The binder covers a surface made of a short helix, several neighbouring strands and loops, and a stretch near the target's N-terminus. This surface mixes charged side chains with hydrophobic ones, and it belongs to a bacterial protein annotated as containing a putative restriction endonuclease domain.

Target sequence: MPLPKQQTYTIEDIYALPDGERAELIDGQIYYMAPPTRTHQRIVTELTTIINEYIKMNDGECEVNVSPFAVFLDSLKDEDKNYVEPDISVICDKDKLDDKGCHGSPDWVIEVVSPSSRKLDYGRKQALYLENSVREYWVVDSIRQTVTVYNLLDDWIPSIYGFSDKVKAGIYEDLEIDFTDMKRLVDEK

The binder is a 64-residue miniprotein with two helices joined by a loop.

Starting binder sequence: MADILERLADILEEYIYELKLELSDLKKSPDKNENDIRVIKRQLRKAIRLLFKVEDIEFEEERR

This is the structural model for those sequences.
């Protein structure tokens, strides 16, 4: 006997949230966001700095954005069941961008794990990004001190690295991120 | 019931993580490990589907 259908939400429900509340919408299910920790924000800042400097130094046409920044994965499907705010997104097709956010799939998404987001980052978000052909997805986990990398060119088979490793971003020819810097940030507290 | 579902989800998450670690290791020699990669990837997909079903049941029990 099938389970009853759950109530589903739309992007209009996200817009209706009270001031100060933020949530994501995945396949019509709502996931409230907790305020980020200091450690989370230091990792996002360091990664974003590295990526942005790489783009600038190579006259790249990609753009890196940080949460809060809306990504509307359903833009081409006449659906409104998916709304995400990735910690870091890299978009190389500027036609997807306007003042509301990214309409379609970013090329590279990085989620930095918090206790409240762990299940989502490793589970439903991983599946969602594959389904929408995001080219590369990283789960950066400061508790496990790992980086889990998914890439479409590698059939979305995860590669797991530690914070003692250099991790190559597959969407670029020569961007490697040395995670020993992130290890210092986490260990200093 | 919710306690049981939370524990089942935790067990599945650990199993899924172990499968991902195994895939990451096998992928270091992909030609040698092609068949094992295929088998573990299928197991991973099934485990994820089951986890999502457990989560759906938990969500349904929280609706009141």
């Amino acid at each position: 006997m099938p389970l009853p259908k759950q109530q589903t939400y739309t992007i209009e429900d996200i817009y209706a949230l009270p001031d100060g509340e933020r949530a994501e919408l995945i396949d019509g299910q709502i996931y409230y966001m907790a305020p980020p920790t200091r450690t989370h924000q230091r990792i996002v800042t360091e990664l974003t700095t590295i990526i942005n400097e790489y783009i600038k130094m190579n006259d790249g046409e990609c753009e890196v954005n940080v949460s809060p920044f809306a990504v509307f994965l359903d833009s081409l499907k006449d659906e409104d069941k998916n709304y995400v705010e990735p910690d870091i997104s890299v978009i190389c097709d500027k036609d997807k961008l306007d003042d509301k956010g990214c309409h379609g799939s970013p090329d590279w998404v990085i989620e930095v794990v918090s206790p409240s987001s762990r299940k989502l980052d490793y589970g439903r978000k991983q599946a969602l990004y594959l389904e929408n052909s995001v080219r590369e997805y990283w789960v950066v986990d400061s508790i496990r001190q790992t980086v889990t990398v998914y890439n479409l060119l590698d059939d979305w088979i995860p590669s797991i690295y530690g914070f003692s490793d250099k991790v190559k971003a597959g969407i670029y020819e020569d961007l490697e991120i040395d995670f020993t810097d992130m290890k210092r940030l986490v260990d200093e507290k | 019931m919710a306690d049981i579902l939370e524990r089942l989800a935790d067990i599945l998450e650990e199993y899924i993580y172990e499968l991902k670690l195994e895939l990451s290791d096998l992928k270091k020699s992909p030609d040698k490990n092609e068949n094992d990669i295929r088998v573990i990837k299928r197991q991973l997909r099934k485990a994820i589907r089951l986890l999502f079903k457990v989560e759906d049941i938990e969500f349904e029990e929280e609706r009141r």

All structures and binding effects here come from computation, with no measurement behind them. Each design is compared with the baseline, the best design up to that point. Mutations are always in the binder, and the residues they contact are the target's.

The first design changes L to M at position 21 and R to K at position 63. In the starting binder, L21 on the first helix rests against target I160, and R63, at the end of the second, against Q6 and Q7. The modelled interaction is essentially unchanged, so the baseline stays. M21 still covers I160, and K63 hydrogen bonds to the Q7 backbone. Both mutations conserve the old chemistry, which probably explains the tolerance.

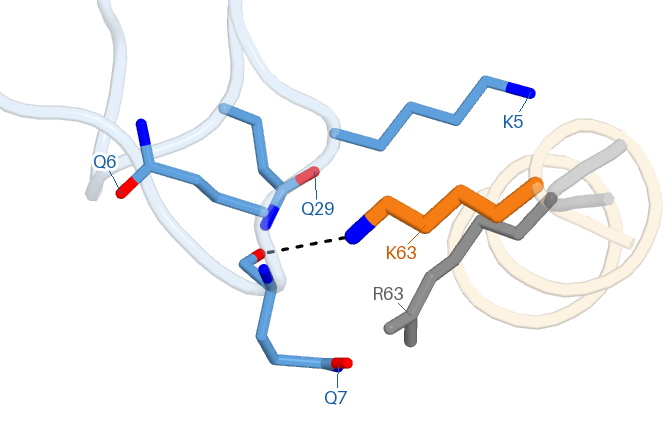
R to K at position 63 near target K5, Q6, Q7 and Q29, with the old side chain gray, the new one orange and the target blue. The close-ups each come from a single predicted structure, whose polar contacts are dashed; the text counts only contacts that most of the models share.

Next come E to D at position 13, which lies against target K119, and L to Y at position 23, which grazes I157 and P158. The pair is expected to hurt badly and is dropped. No reliable binding pose emerges. A shorter acid may reach K119 poorly, or the ring may crowd the target loop, but these possibilities cannot be separated.

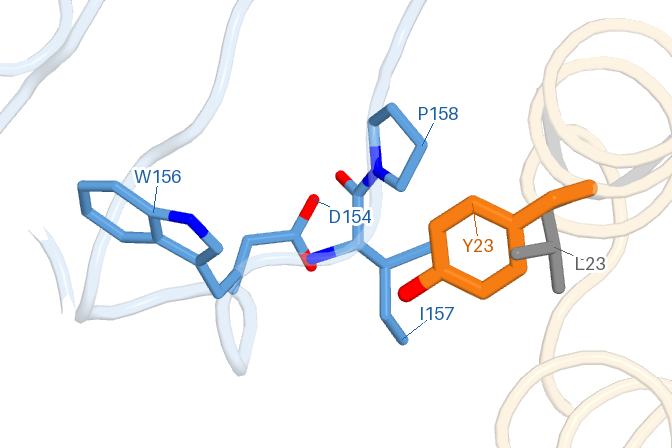
L to Y at position 23, overlaid on the baseline pose near target D154, W156, I157 and P158.

Two aromatics change together: Y to F at position 17, which leans on target R144, and F to N at position 52, which covers G123, R124 and A127. Predicted binding holds level, and the baseline stands. F17 contacts Y122, R144, T146 and I160, while N52 keeps only a backbone hydrogen bond to R124. Better packing at one site may offset the loss at the other.

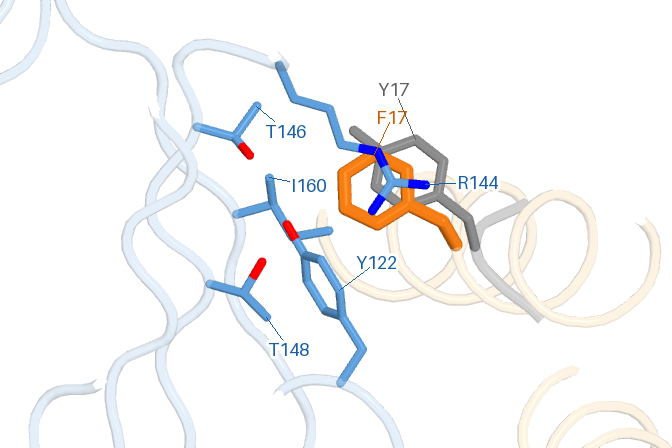
Y to F at position 17 among target Y122, R144, T146, T148 and I160.

Another design combines K to S at position 20 with I to P at position 57. Binder K20 hydrogen bonds to target Y150 and the Y122 backbone and lies against P158; I57 has no lasting contact. The modelled interaction stays about the same, and neither mutation is kept. The binder shifts, placing S20 against I160 and P57 against Q29 and R124. New second-helix contacts with D155, I157 and P158 may compensate for those the first helix loses.

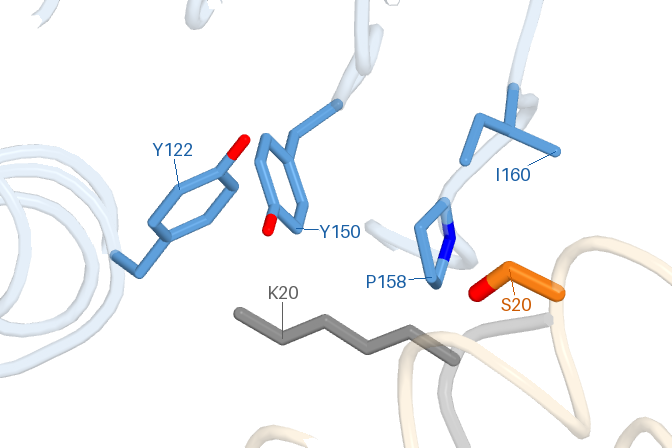
K to S at position 20 near target Y122, Y150, P158 and I160.

Neither E to Q at position 22 nor N to D at position 33 replaces a residue in steady contact with the target. The expected effect is neutral, leaving the baseline in place. Both new side chains also stay clear of the interface. A few contacts appear elsewhere, including a salt bridge from binder K41 to target D155, without an overall gain.

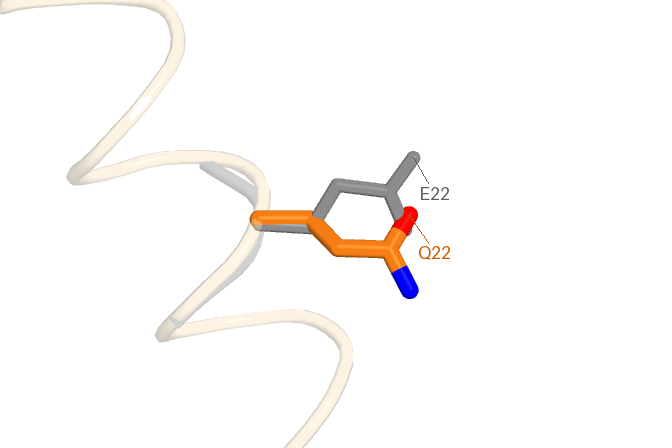
E to Q at position 22, with no target residue close enough to draw.

Now take K to E at position 41, which touches target I157, together with F to I at position 52, the ring over G123, R124 and A127. The modelled interaction gets much weaker, and the design is set aside. E41 still touches I157, while I52 contacts only R124. Since an earlier design tolerated losing this ring, suspicion falls on placing an acid near target D155, though neither mutation is tested alone.

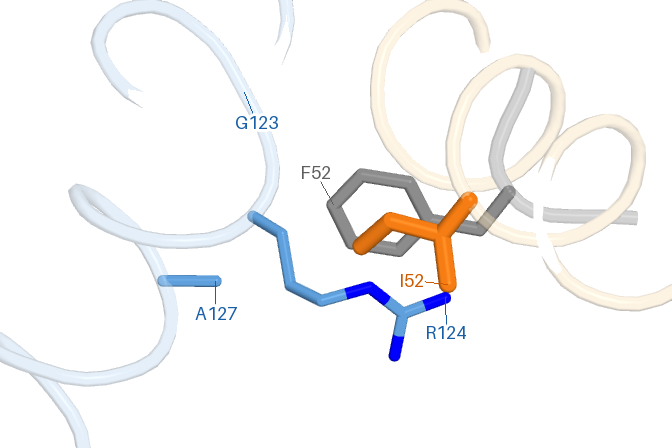
F to I at position 52 beside target G123, R124 and A127.

On the first helix, E to R at position 14 replaces a salt-bridge partner of target R144, and K to L at position 20 replaces the lysine that meets Y122, Y150 and P158. Together they are expected to hurt severely and are discarded. The model cannot place this binder with confidence. Repulsion between the two arginines is plausible, although the lysine's hydrogen bonds are given up at the same time.

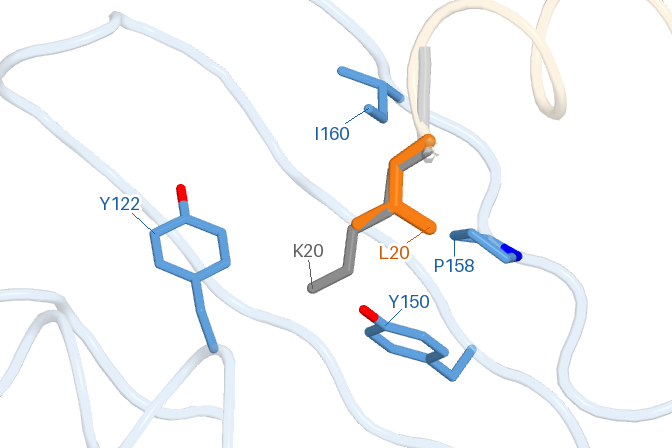
K to L at position 20, overlaid on the baseline pose near target Y122, Y150, P158 and I160.

The following design makes D to E at position 10, which only brushes target K119, and L to W at position 23, at the fringe of I157 and P158. Predicted binding falls sharply, so the baseline is retained. The binder docks differently, with W23 against D154 and I157 and E10 making no steady contact. As with tyrosine, a large ring at position 23 may not fit the original arrangement.

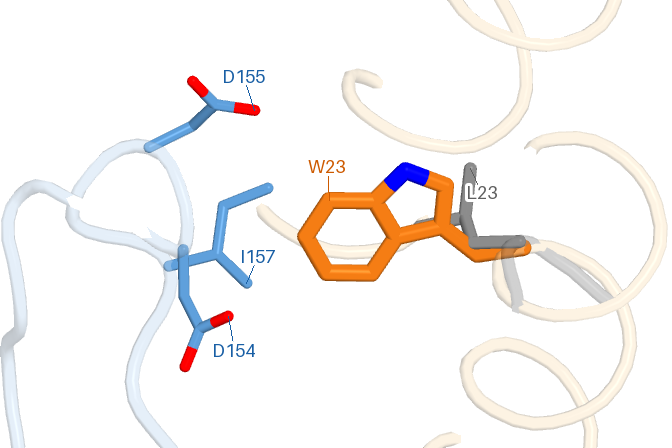
L to W at position 23 near target D154, D155 and I157, with the baseline binder overlaid.

On the second helix, E to W at position 55 replaces an acid paired with target R124, and F to T at position 59 replaces a ring resting on Q29. The modelled interaction becomes far weaker, and both are abandoned. In a different pose, W55 lies against Y122, R144, T146 and I160, and T59 hydrogen bonds to R144. Tryptophan takes over the patch around binder Y17's former site, so its contacts probably reflect a lost arrangement more than a useful addition.

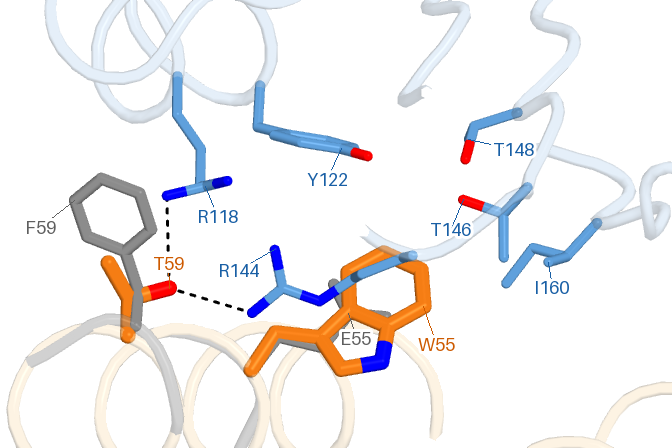
E to W at position 55 and F to T at position 59 near target R118, Y122, R144, T146, T148 and I160, with the baseline binder overlaid.

Consider S to K at position 24 with D to E at position 56. Binder S24 nestles against target S159 and I160, hydrogen bonding to the I160 backbone, and D56 forms a salt bridge with R124. This combination is expected to hurt greatly and is not kept. No dependable pose is found. Position 56 retains its charge, so the likelier cause is a long lysine where a small serine sits close to the strand.

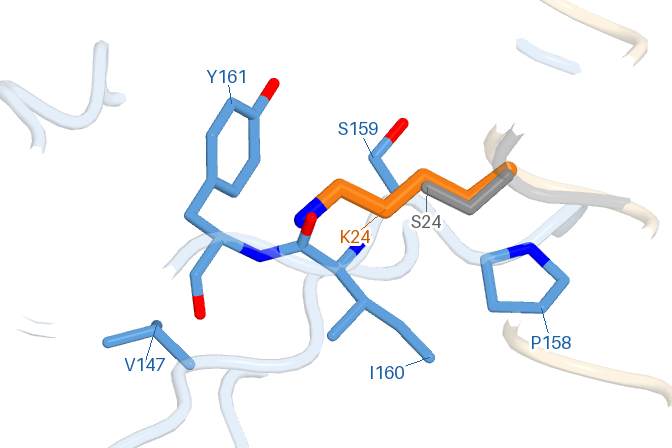
S to K at position 24, overlaid on the baseline pose near target V147, P158, S159, I160 and Y161.

The next pair is E to D at position 14, the partner of target R144, and I to L at position 48, which skims Q126. The modelled interaction gets stronger, and this design becomes the baseline. D14 has no steady contact, L48 still only skims Q126, and binder Y17 gains packing against Y122. These contacts do not readily explain the gain, but they suggest that the salt bridge at position 14 is dispensable.

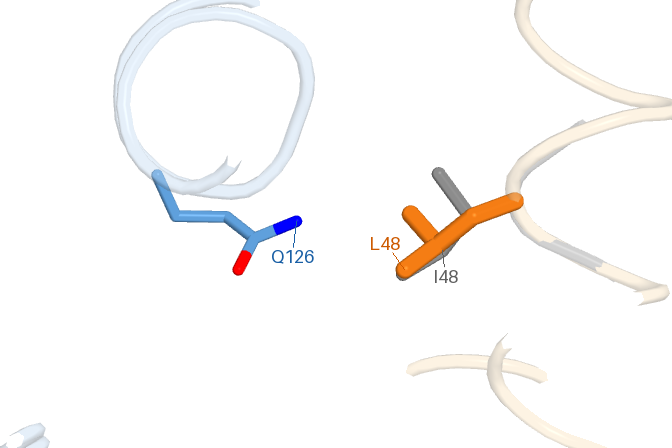
I to L at position 48 beside target Q126.

With D14 and L48 carried forward, a design adds K to H at position 28, which has no regular target partner, and E to M at position 55, the acid facing R124. Predicted binding drops steeply, and the baseline holds. The binder has no trustworthy pose. Methionine is similar to glutamate in length but uncharged, making the missing salt bridge a reasonable suspect.

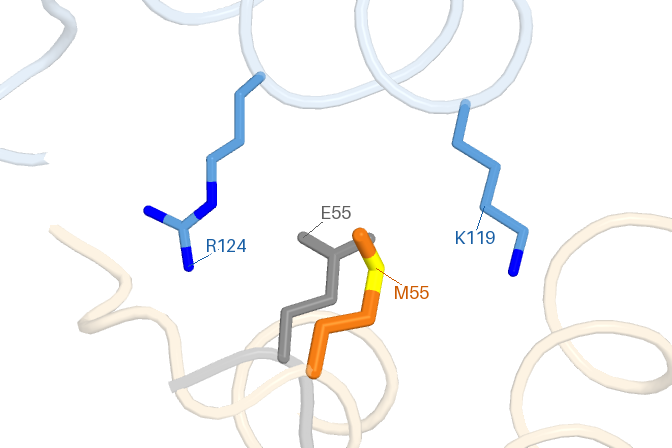
E to M at position 55, overlaid on the baseline pose near target K119 and R124.

E to M at position 55, again replacing the partner of target R124, is then paired with V to A at position 39, away from the interface. The modelled interaction is much weaker, so this design also goes. The binder settles elsewhere, with M55 against Y122 and R144 and A39 still out of contact. Similar losses with different companion mutations strengthen the inference that E55 anchors the pose.

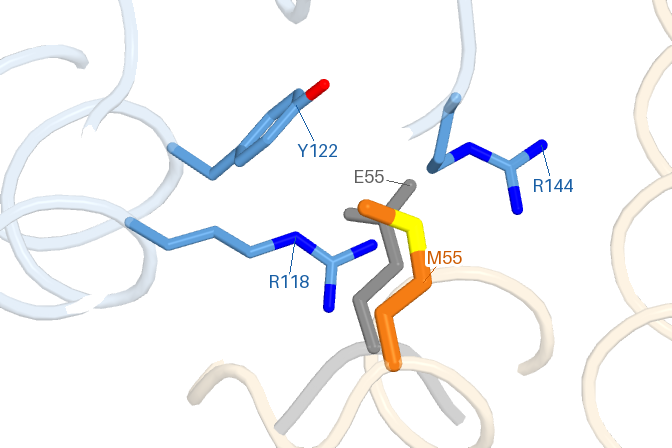
E to M at position 55 near target R118, Y122 and R144, with the baseline binder overlaid.

In the binder's loop, P to E at position 30 alters a residue with no steady contact, while K to R at position 41 alters the one touching target I157. They are expected to make little difference and are not adopted. E30 stays free; R41 keeps I157 and hydrogen bonds to the D155 backbone. A positive charge seems compatible with this acidic loop, though the extra bond brings no evident advantage.

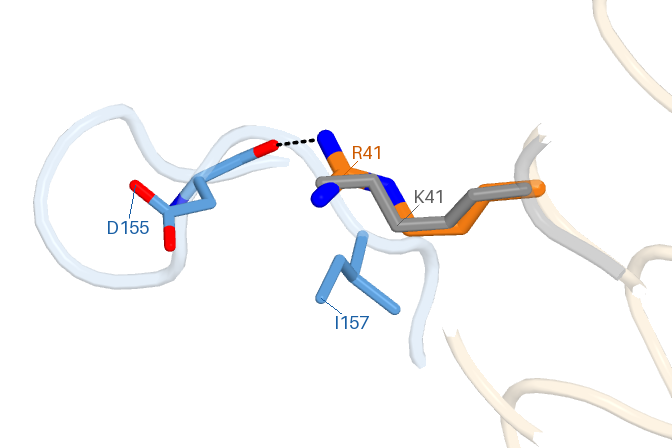
K to R at position 41 beside target D155 and I157.

K to H at position 28, normally without a partner, now accompanies F to Q at position 59, which rests on target Q29. The modelled interaction hardly moves, and the baseline remains. H28 meets S159, while Q59 only grazes Q29 and Y31. The tolerance of histidine here points further toward position 55 as the source of the earlier loss.

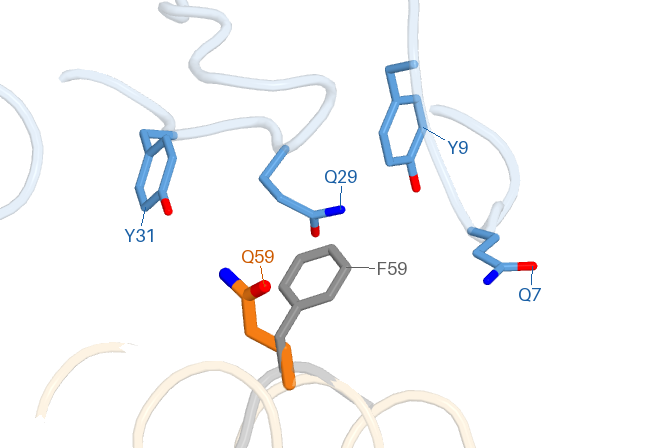
F to Q at position 59 near target Q7, Y9, Q29 and Y31.

A further design joins D to R at position 36, outside the interface, with F to L at position 59, over target Q29. Expected binding is comparable to the baseline, which stays. R36 finds no partner and L59 keeps Q29, although binder Y17 and R63 lose packing against Y122 and Q7, respectively. Position 59 apparently does not require a ring.

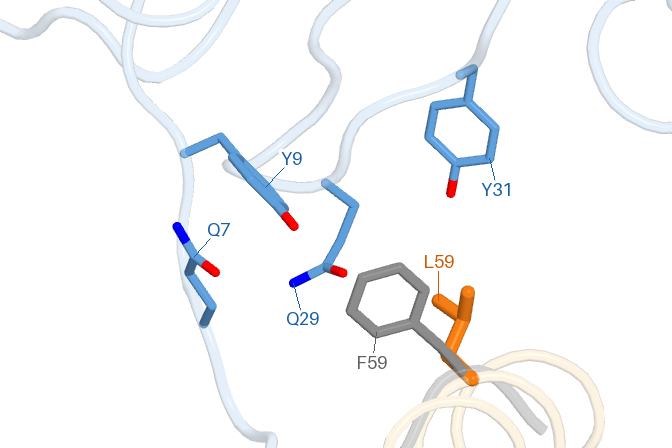
F to L at position 59 near target Q7, Y9, Q29 and Y31.

Back on the first helix, A to E at position 9 changes a residue with no steady contact, and K to L at position 20 changes the lysine at target Y122, Y150 and P158. The pair is expected to help and becomes the new baseline. E9 forms a salt bridge with K119, L20 packs against Y122 and P158, and binder Y17 gains a hydrogen bond to T146. Charge pairing and hydrophobic packing may both contribute, as leucine suits these two rings without burying a charge. Its success here suggests that arginine at position 14 was the problem when L20 first appeared.

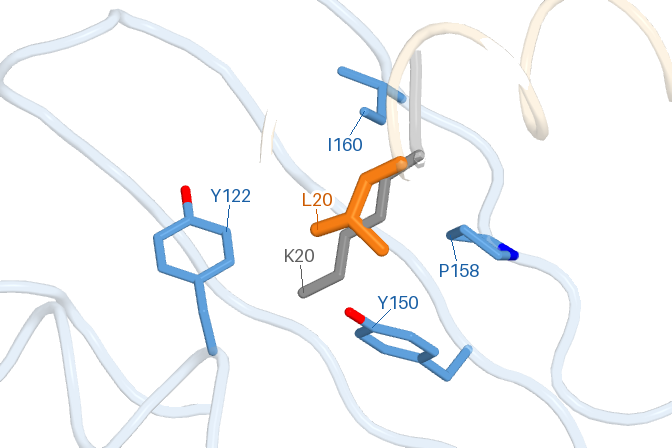
K to L at position 20 among target Y122, Y150, P158 and I160.

From this baseline come L to W at position 23, now packed against target P158, and E to R at position 55, now salt-bridged to both K119 and R124. The modelled interaction weakens drastically, and neither is retained. No credible pose results. Arginine would face two positive side chains and tryptophan may crowd the loop, so either could be responsible.

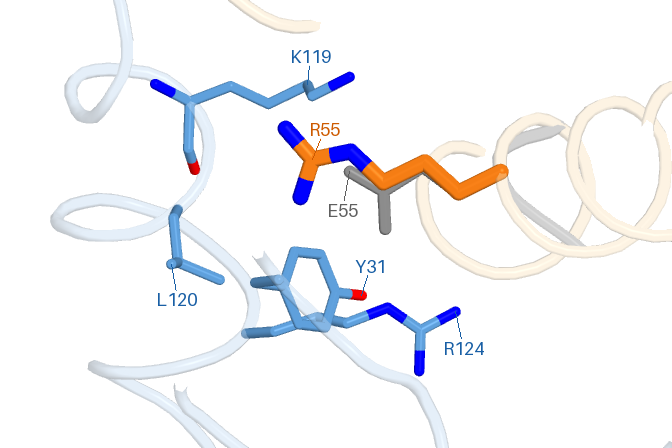
E to R at position 55, overlaid on the baseline pose near target Y31, K119, L120 and R124.

The best design overall carries A to E at position 9, E to D at position 14, K to L at position 20 and I to L at position 48. Its predicted binding is far stronger than that of the starting binder, and its interface is modelled with confidence.

Final binder sequence: MADILERLEDILEDYIYELLLELSDLKKSPDKNENDIRVIKRQLRKALRLLFKVEDIEFEEERR

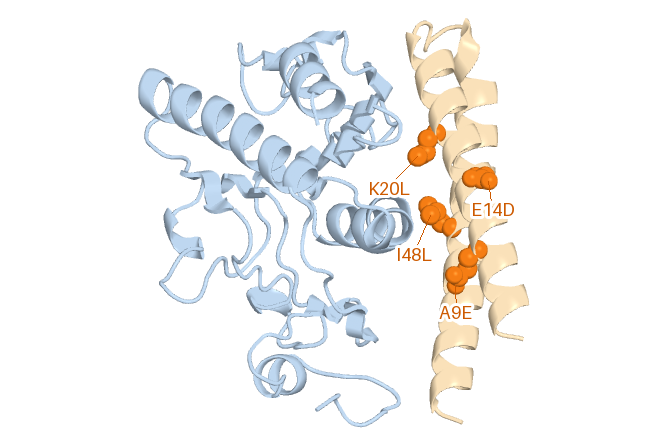
The final complex, with the target pale blue, the binder pale orange and side chains that differ from the start as orange spheres.

The predictions favor acids facing the target's basic helix: binder E9 at K119, E13 at R118, D56 at R124, and above all E55 between K119 and R124. They also favor hydrophobic packing across target Y122, P158 and I160, supplied by an aromatic at position 17 and leucines at 20, 21 and 23. A small serine at position 24 fits against the strand, while positive residues at 27 and 41 suit the loop bearing D154 and D155. Positions 59 and 63 appear more forgiving.

Because the mutations come in pairs, the warnings are inferences. The predictions argue against removing the acid at position 55, placing large rings at 23 or a long side chain at 24, and putting a positive charge at 14 or a negative one at 41.